The target was a BON domain-containing protein from Nitrospirillum amazonense, possibly just one domain of it. Its site combined a loop near the N-terminus, a helix with a hydrophobic face and a pair of arginines, and the end of a second helix with the loop beyond. The binder was a nanobody. All structures and binding effects here, however plausible, were computed rather than measured.

Target sequence: MPRLPEVPLAFVVSAALRRHSLLSLQWLSVSGTGSEVTLRGRVDNWPLRTLAEHIAWAVPGVARVHNLVDVEP

Starting nanobody: QVQLQESGGGLVQAGGSLRLSCAASGGTSGIILMAWFRQAPGKAREFAAGIELGDDITDYEDSVKGRFTISRDNAKNTMYLQMNSLKPEDTAVYYCAAIVPTEEDDGDGYYLERYWGKGTQVTVSS

The two are predicted to dock like this:
């Protein structure tokens, strides 16, 4: 069965993170294979780290988020 | 609410070039990403190229890398696909797509909506 057309998941997650008003000044990067995305970088506090993961999970087709973001005020 | 209109398709000989345009209108300020998809006869629609609407970061399907270039103008309402070194296997209907996030008041209702244009035909002859 053909898959529905999708923009690559890491690209969509990265765009969503860069354009989010609370995360736009943070140093975040995204990589991924298949249905798994990996978040890396640095944010100022734990709520921002949680928000980044929440946004990644909101992208349709994401089955696993590997959150490697550091919290460094 | 976002409306997308493609143009620039046509008939071209192999090795030739075309430039596609996608004009966005309506609630365009919320668009975070625009992309081109293509659908060859008898095949599924597939991703070809995308551009993130902040820092203009781009991504390409492997078969078009080095031949296709996605870009947009300074007004940020029109996206382009420059297609060089065209091959017969590039023959397809090309669709513009845009992605817009929507967030509910409590923050738990974060969604991504995808909008599509009607498509423009590209035919590459030998």

Numbering runs sequentially along each chain, without an antibody scheme. At the start, the binder's framework residues F37, R45, F47 and W116 lay against the target's P5–P8 loop. CDR1 and CDR2 met the first helix, where binder D55 formed a salt bridge with target R18, and CDR3 reached across to the second. Each design was made from the best so far, the incumbent.

The first design carried G107S+Y110G and was predicted to bind less strongly than the starting nanobody. In CDR3, Y110 had rested on target I55 and A58, while G107 had no lasting contact. The variant could not be placed reliably, so the cost of removing the ring could not be separated from that of adding the serine.

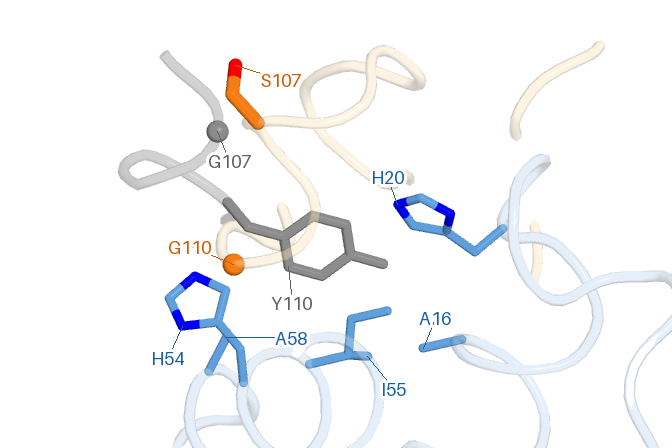
G107S+Y110G near target H54, I55 and A58, with old side chains gray, new ones orange and target residues blue. The close-ups each come from a single predicted structure, whose polar contacts are dashed; the text goes by what most predictions agree on, which may be fewer bonds.

Carrying G50N, the binder was impaired in predicted binding. This CDR2 glycine had only grazed target F11, and no dependable pose emerged with asparagine. There may have been little room for a side chain beside the target's ring.

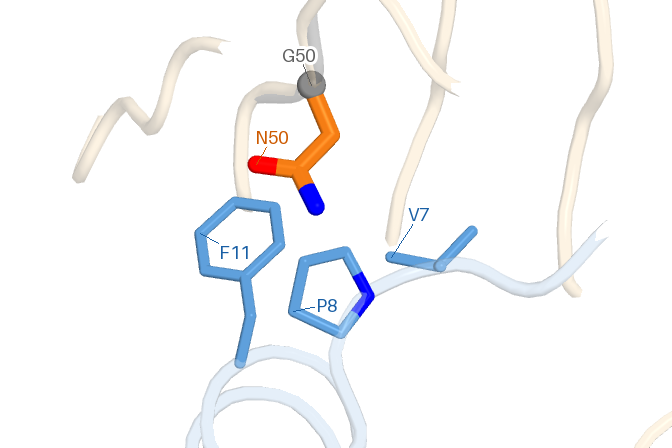
G50N laid onto the earlier pose, with target V7, P8 and F11.

According to the model, L33M decreased binding. L33 in CDR1 had nestled against target V7, F11 and V12, and the variant's placement was uncertain. Methionine is also hydrophobic, but longer and more flexible, which suggested that leucine's branched shape mattered to this patch.

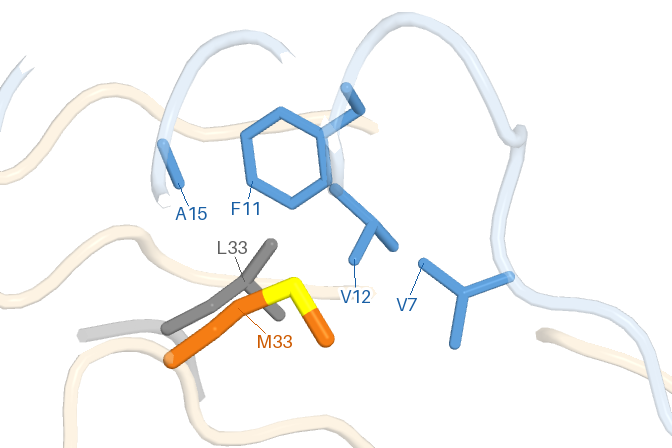
L33M beside target V7, F11, V12 and A15.

With D59G, the binder was expected to hold the target less strongly. D59 in CDR2 had leaned against target F11. No trustworthy new contacts were available, but glycine leaves no side chain to meet that ring and may also have loosened the backbone.

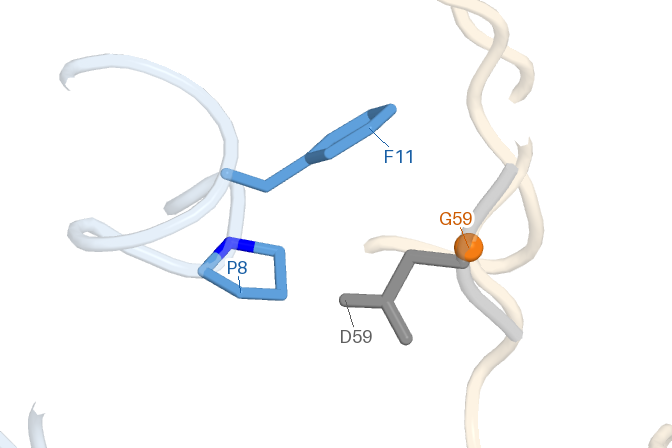
D59G with target P8 and F11.

A design bearing G50K+D59K+G107W fell behind the incumbent in predicted binding. It put two long, positively charged side chains at positions that had bordered target F11, and a bulky ring at one without steady contact. Crowding near F11 was plausible, although the pose was unresolved and no single replacement could be blamed.

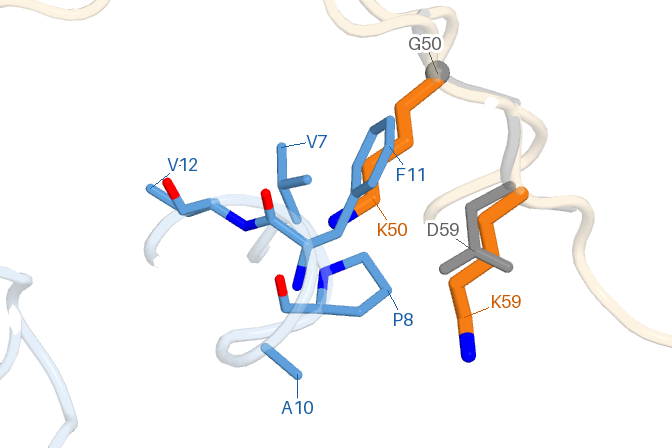
G50K+D59K laid onto the earlier pose, around target P8, A10 and F11.

In the model, L33W+G54W+R114L reduced binding. L33 had occupied the hydrophobic patch, G54 had brushed target R19, and R114 had made a salt bridge to target E6 and a hydrogen bond to the P5 backbone. Leucine's side chain can make neither bond, and tryptophan may have been too large at 33, but no reliable pose confirmed either explanation.

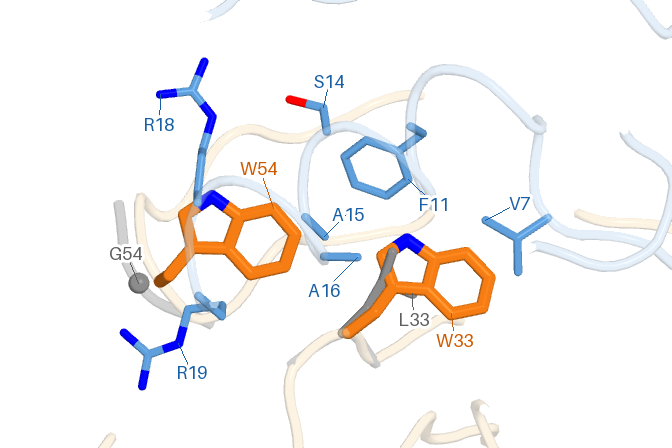
L33W+G54W laid onto the earlier pose, with target V7, F11, R18 and R19.

Edited by I32L+R114Y, the binder was predicted to bind more strongly, and this design became the incumbent. L32 kept the contacts with target A15 and R19 but let go of A16. Y114 gave up arginine's bonds to target E6 and P5, instead lying against E6 and V7 and hydrogen-bonding to the V7 backbone. Elsewhere, binder I99 gained target V7, binder L112 shifted from target V59 to V12, and binder Y110 lost target I55. A ring with a polar tip plausibly suited the target's loop, though neither replacement was tested alone.

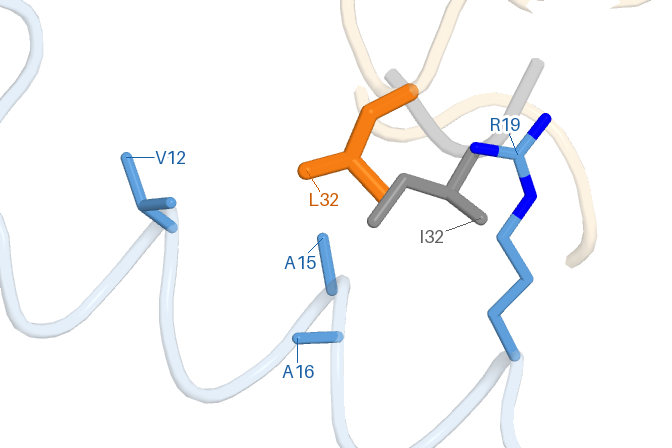
I32L among target V12, A15, A16 and R19.

Carrying L33N+I51V+Y114S, the binder was severely impaired in predicted binding. Smaller polar residues replaced L33 and Y114, which had both touched target V7, while I51 had only skimmed target F11. Lost hydrophobic packing was a likely cause, although the model settled on no convincing arrangement.

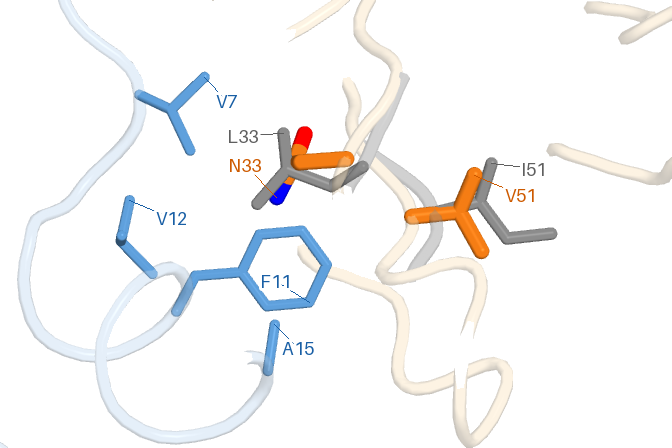
L33N+I51V laid onto the earlier pose, with target V7, F11 and V12.

According to the model, P101L left binding about the same, and it was not kept. The CDR3 proline had made no steady contact, whereas L101 formed a backbone hydrogen bond to target R19. An added bond evidently did not guarantee a predicted gain.

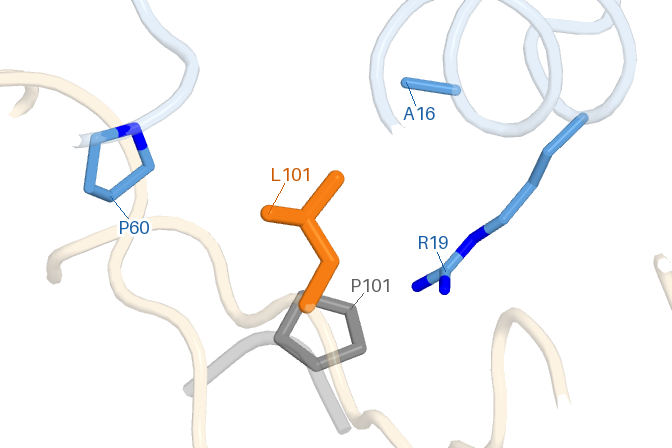
P101L near target A16, R19 and P60.

With G54E+G109K+Y110G, the binder was expected to bind more strongly, and all three replacements were carried forward. Position 54, by then without steady contact, now lay against target R18 and R19, putting an acid beside two positive charges. K109, like the glycine before it, found no lasting partner. Y110 had covered target A58, V59 and P60, while G110 merely skimmed A58 and P60, and binder I31 lost a backbone hydrogen bond to target R19. Charge complementarity may have outweighed these losses, but nothing isolated it. The tyrosine was at least dispensable in this company.

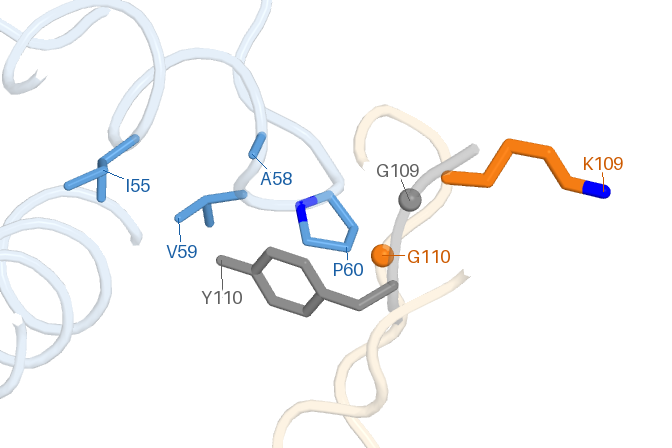
G109K+Y110G with target I55, A58, V59 and P60.

Bearing D108T, the binder was essentially unchanged in predicted binding, so the incumbent stayed. Neither aspartate nor threonine engaged the target consistently from this CDR3 position, which probably explained why losing the charge mattered little.

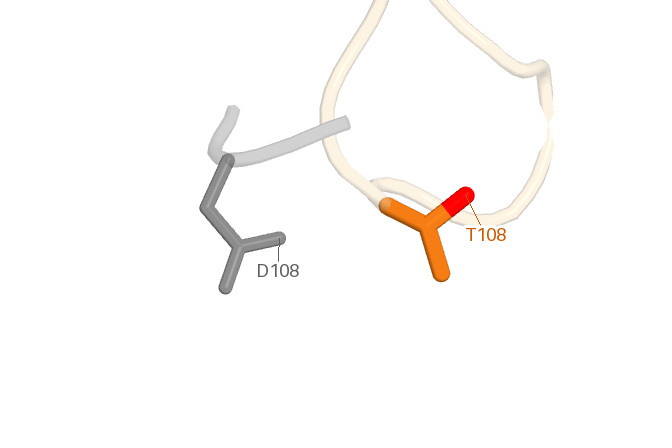
D108T with the old binder laid onto the new pose and no target residue near enough to draw.

In the model, G30K+L32V+Y114M sharply decreased binding. G30 had been just within reach of target R19, L32 had met A15 and R19, and Y114 had held the target's loop. With the new pose uncertain, the candidate causes were lysine repelling the arginine, valine falling short of the helix, and methionine lacking tyrosine's ring and hydroxyl.

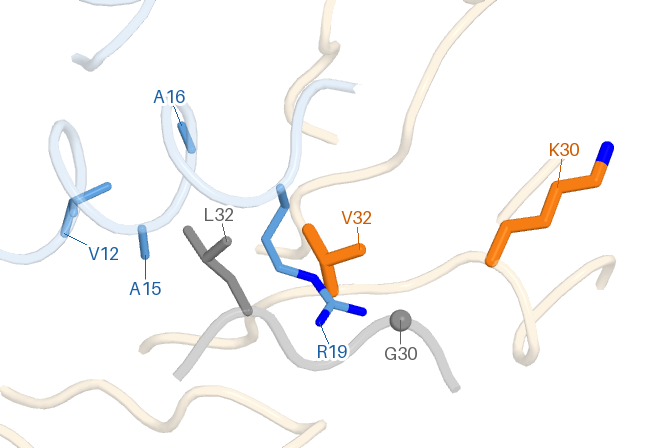
G30K+L32V beside target A15, A16 and R19.

Edited by D59V+Y114I, the binder was predicted to bind far less strongly. D59 had bordered target F11 and Y114 had covered target E6 and V7, but their successors could not be positioned with confidence. Both were hydrophobic and branched close to the backbone, suggesting that greasiness alone could not substitute for the earlier fit.

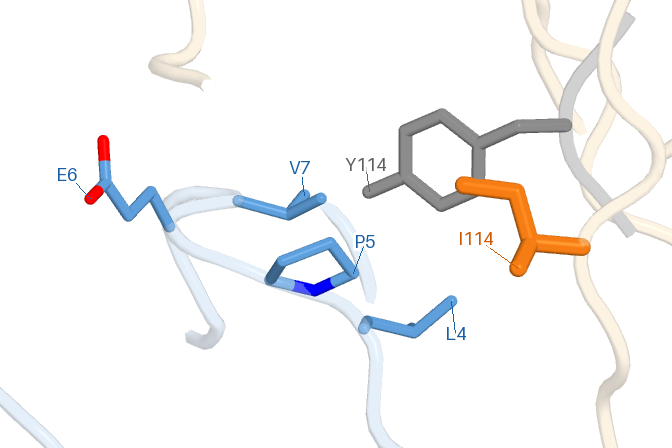
Y114I along target L4, P5, E6 and V7.

Carrying G50D+L112F+Y114I, the design was much poorer than the incumbent in computed binding. It introduced a charge beside target F11, enlarged the leucine that had bridged target V12 and P60, and again removed Y114. Any of these could have hurt, and there was no dependable pose to distinguish them.

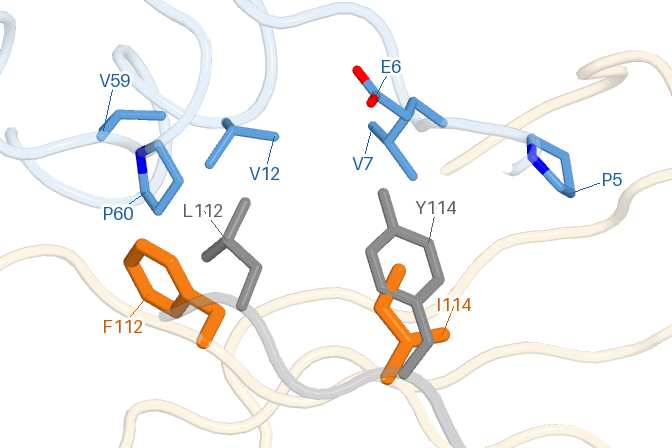
L112F+Y114I laid onto the earlier pose, with target E6, V7, V12 and P60.

According to the model, G50S+E52H+T58V greatly reduced binding. S50 grazed target F11 as glycine had, while V58 lost threonine's faint touch on it. H52 kept target A15 but traded F11 for S14. Binder L33 also lost F11, and binder E54 lost target R18. Although binder F47 picked up F11, the CDRs seemed to have loosened their fit around the helix.

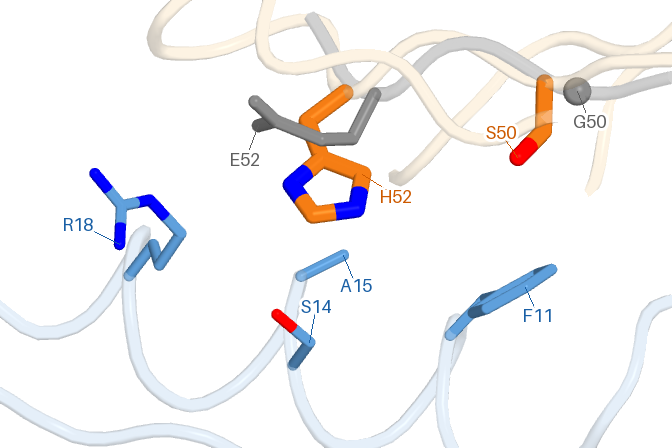
G50S+E52H with target F11, S14, A15 and R18.

With L32Y+D59F, the binder was expected to bind less strongly. F59 extended aspartate's contact with target F11 to P8 and A10, but Y32 only brushed the helix where leucine had sat against target A15 and R19. Binder F47 gained F11, and binder E52 left it for a salt bridge with R19. Meanwhile, binder L33 lost target V7 and V12, so the new contacts may have come at the expense of more valuable packing.

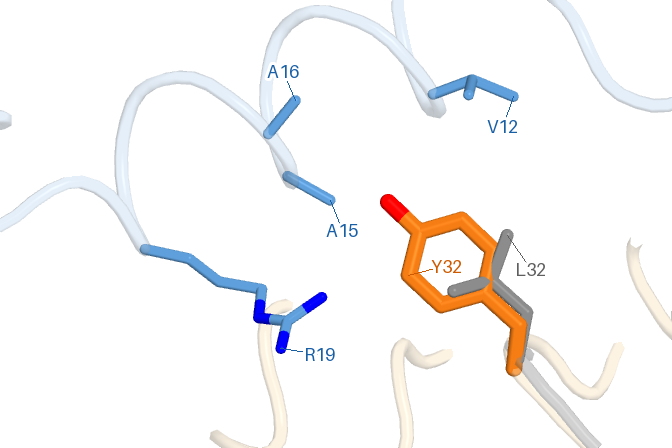
L32Y with the old binder laid onto the new pose, near target V12, A15, A16 and R19.

Carrying P101L, now on the background containing G54E+G109K+Y110G, the binder improved in predicted binding and became the incumbent. Proline had lightly touched target R19, and L101 again made a backbone hydrogen bond to it. This time, binder K109 also gained a hydrogen bond to the backbone of target V59. Removing proline's constraint may have let the altered CDR3 settle differently, which would explain why a previously neutral replacement now helped.

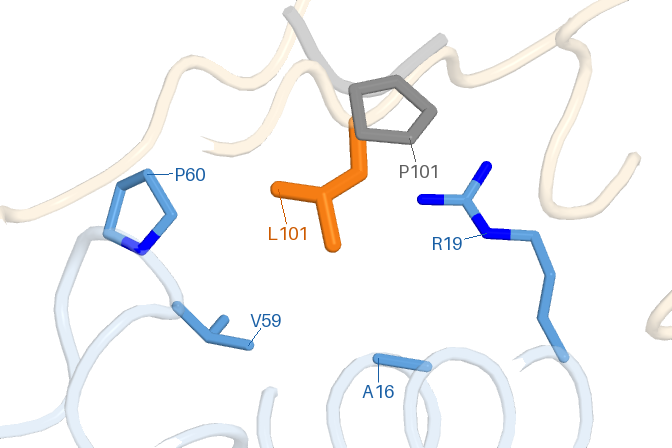
P101L with target A16, R19, V59 and P60.

In the model, E52I+Y111K left binding roughly unaffected and was not retained. I52 preserved glutamate's contacts with target F11 and A15 and added S14, while binder E54 lost target R18, perhaps offsetting that gain. K111 only skimmed target P60, as tyrosine had.

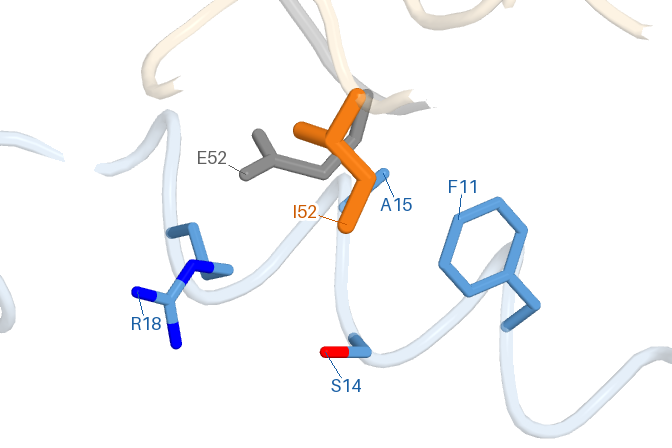
E52I against target F11, S14, A15 and R18.

Edited by Y111T, the binder was predicted to bind about as strongly, and the incumbent stood. Both side chains made only glancing contact with target P60, so the ring apparently contributed little there.

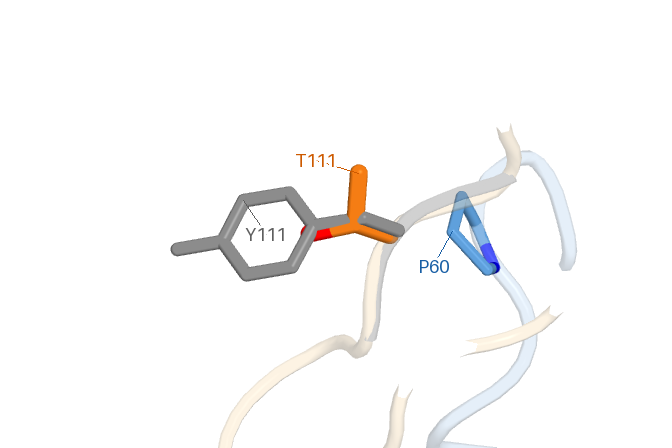
Y111T next to target P60.

The best design overall carried I32L+G54E+P101L+G109K+Y110G+R114Y. It was predicted to bind far better than the starting nanobody, and its interface was modelled with confidence.

Final sequence: QVQLQESGGGLVQAGGSLRLSCAASGGTSGILLMAWFRQAPGKAREFAAGIELEDDITDYEDSVKGRFTISRDNAKNTMYLQMNSLKPEDTAVYYCAAIVLTEEDDGDKGYLEYYWGKGTQVTVSS

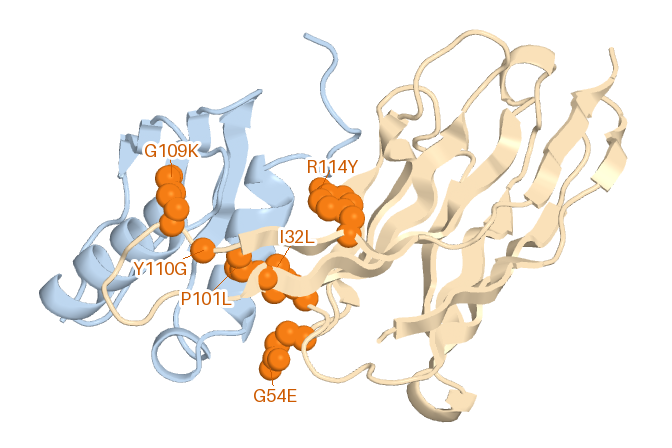
The whole final complex, with the target pale blue, the binder pale orange and side chains differing from the start as orange spheres.

Taken together, the predictions favored a close hydrophobic fit around target V7, F11 and V12, supplied by binder L33, I99 and L112, with framework F37, R45, F47 and W116 lining the target's loop. They favored tyrosine at binder 114, which offered both packing and a hydrogen bond, and leucine at 32, although these were only ever changed in combinations.

Around target R18 and R19, the preferred design presented the acids E54, D55 and E103, the latter two in salt bridges, plus the backbone of L101. At the second helix it relied heavily on backbone bonds: binder K109 hydrogen-bonded to the main chain of target W57, V59 and V62, and binder G110 to that of A58. Binder positions 108 and 111 tolerated the replacements tried, and 52 accepted isoleucine alongside Y111K.

The predictions argued against adding a side chain at binder G50, exchanging L33 even for methionine, or stripping D59 to glycine. They also disfavored every combination that replaced L32 or Y114, and those that gained new contacts while pulling L33 away from parts of its hydrophobic patch.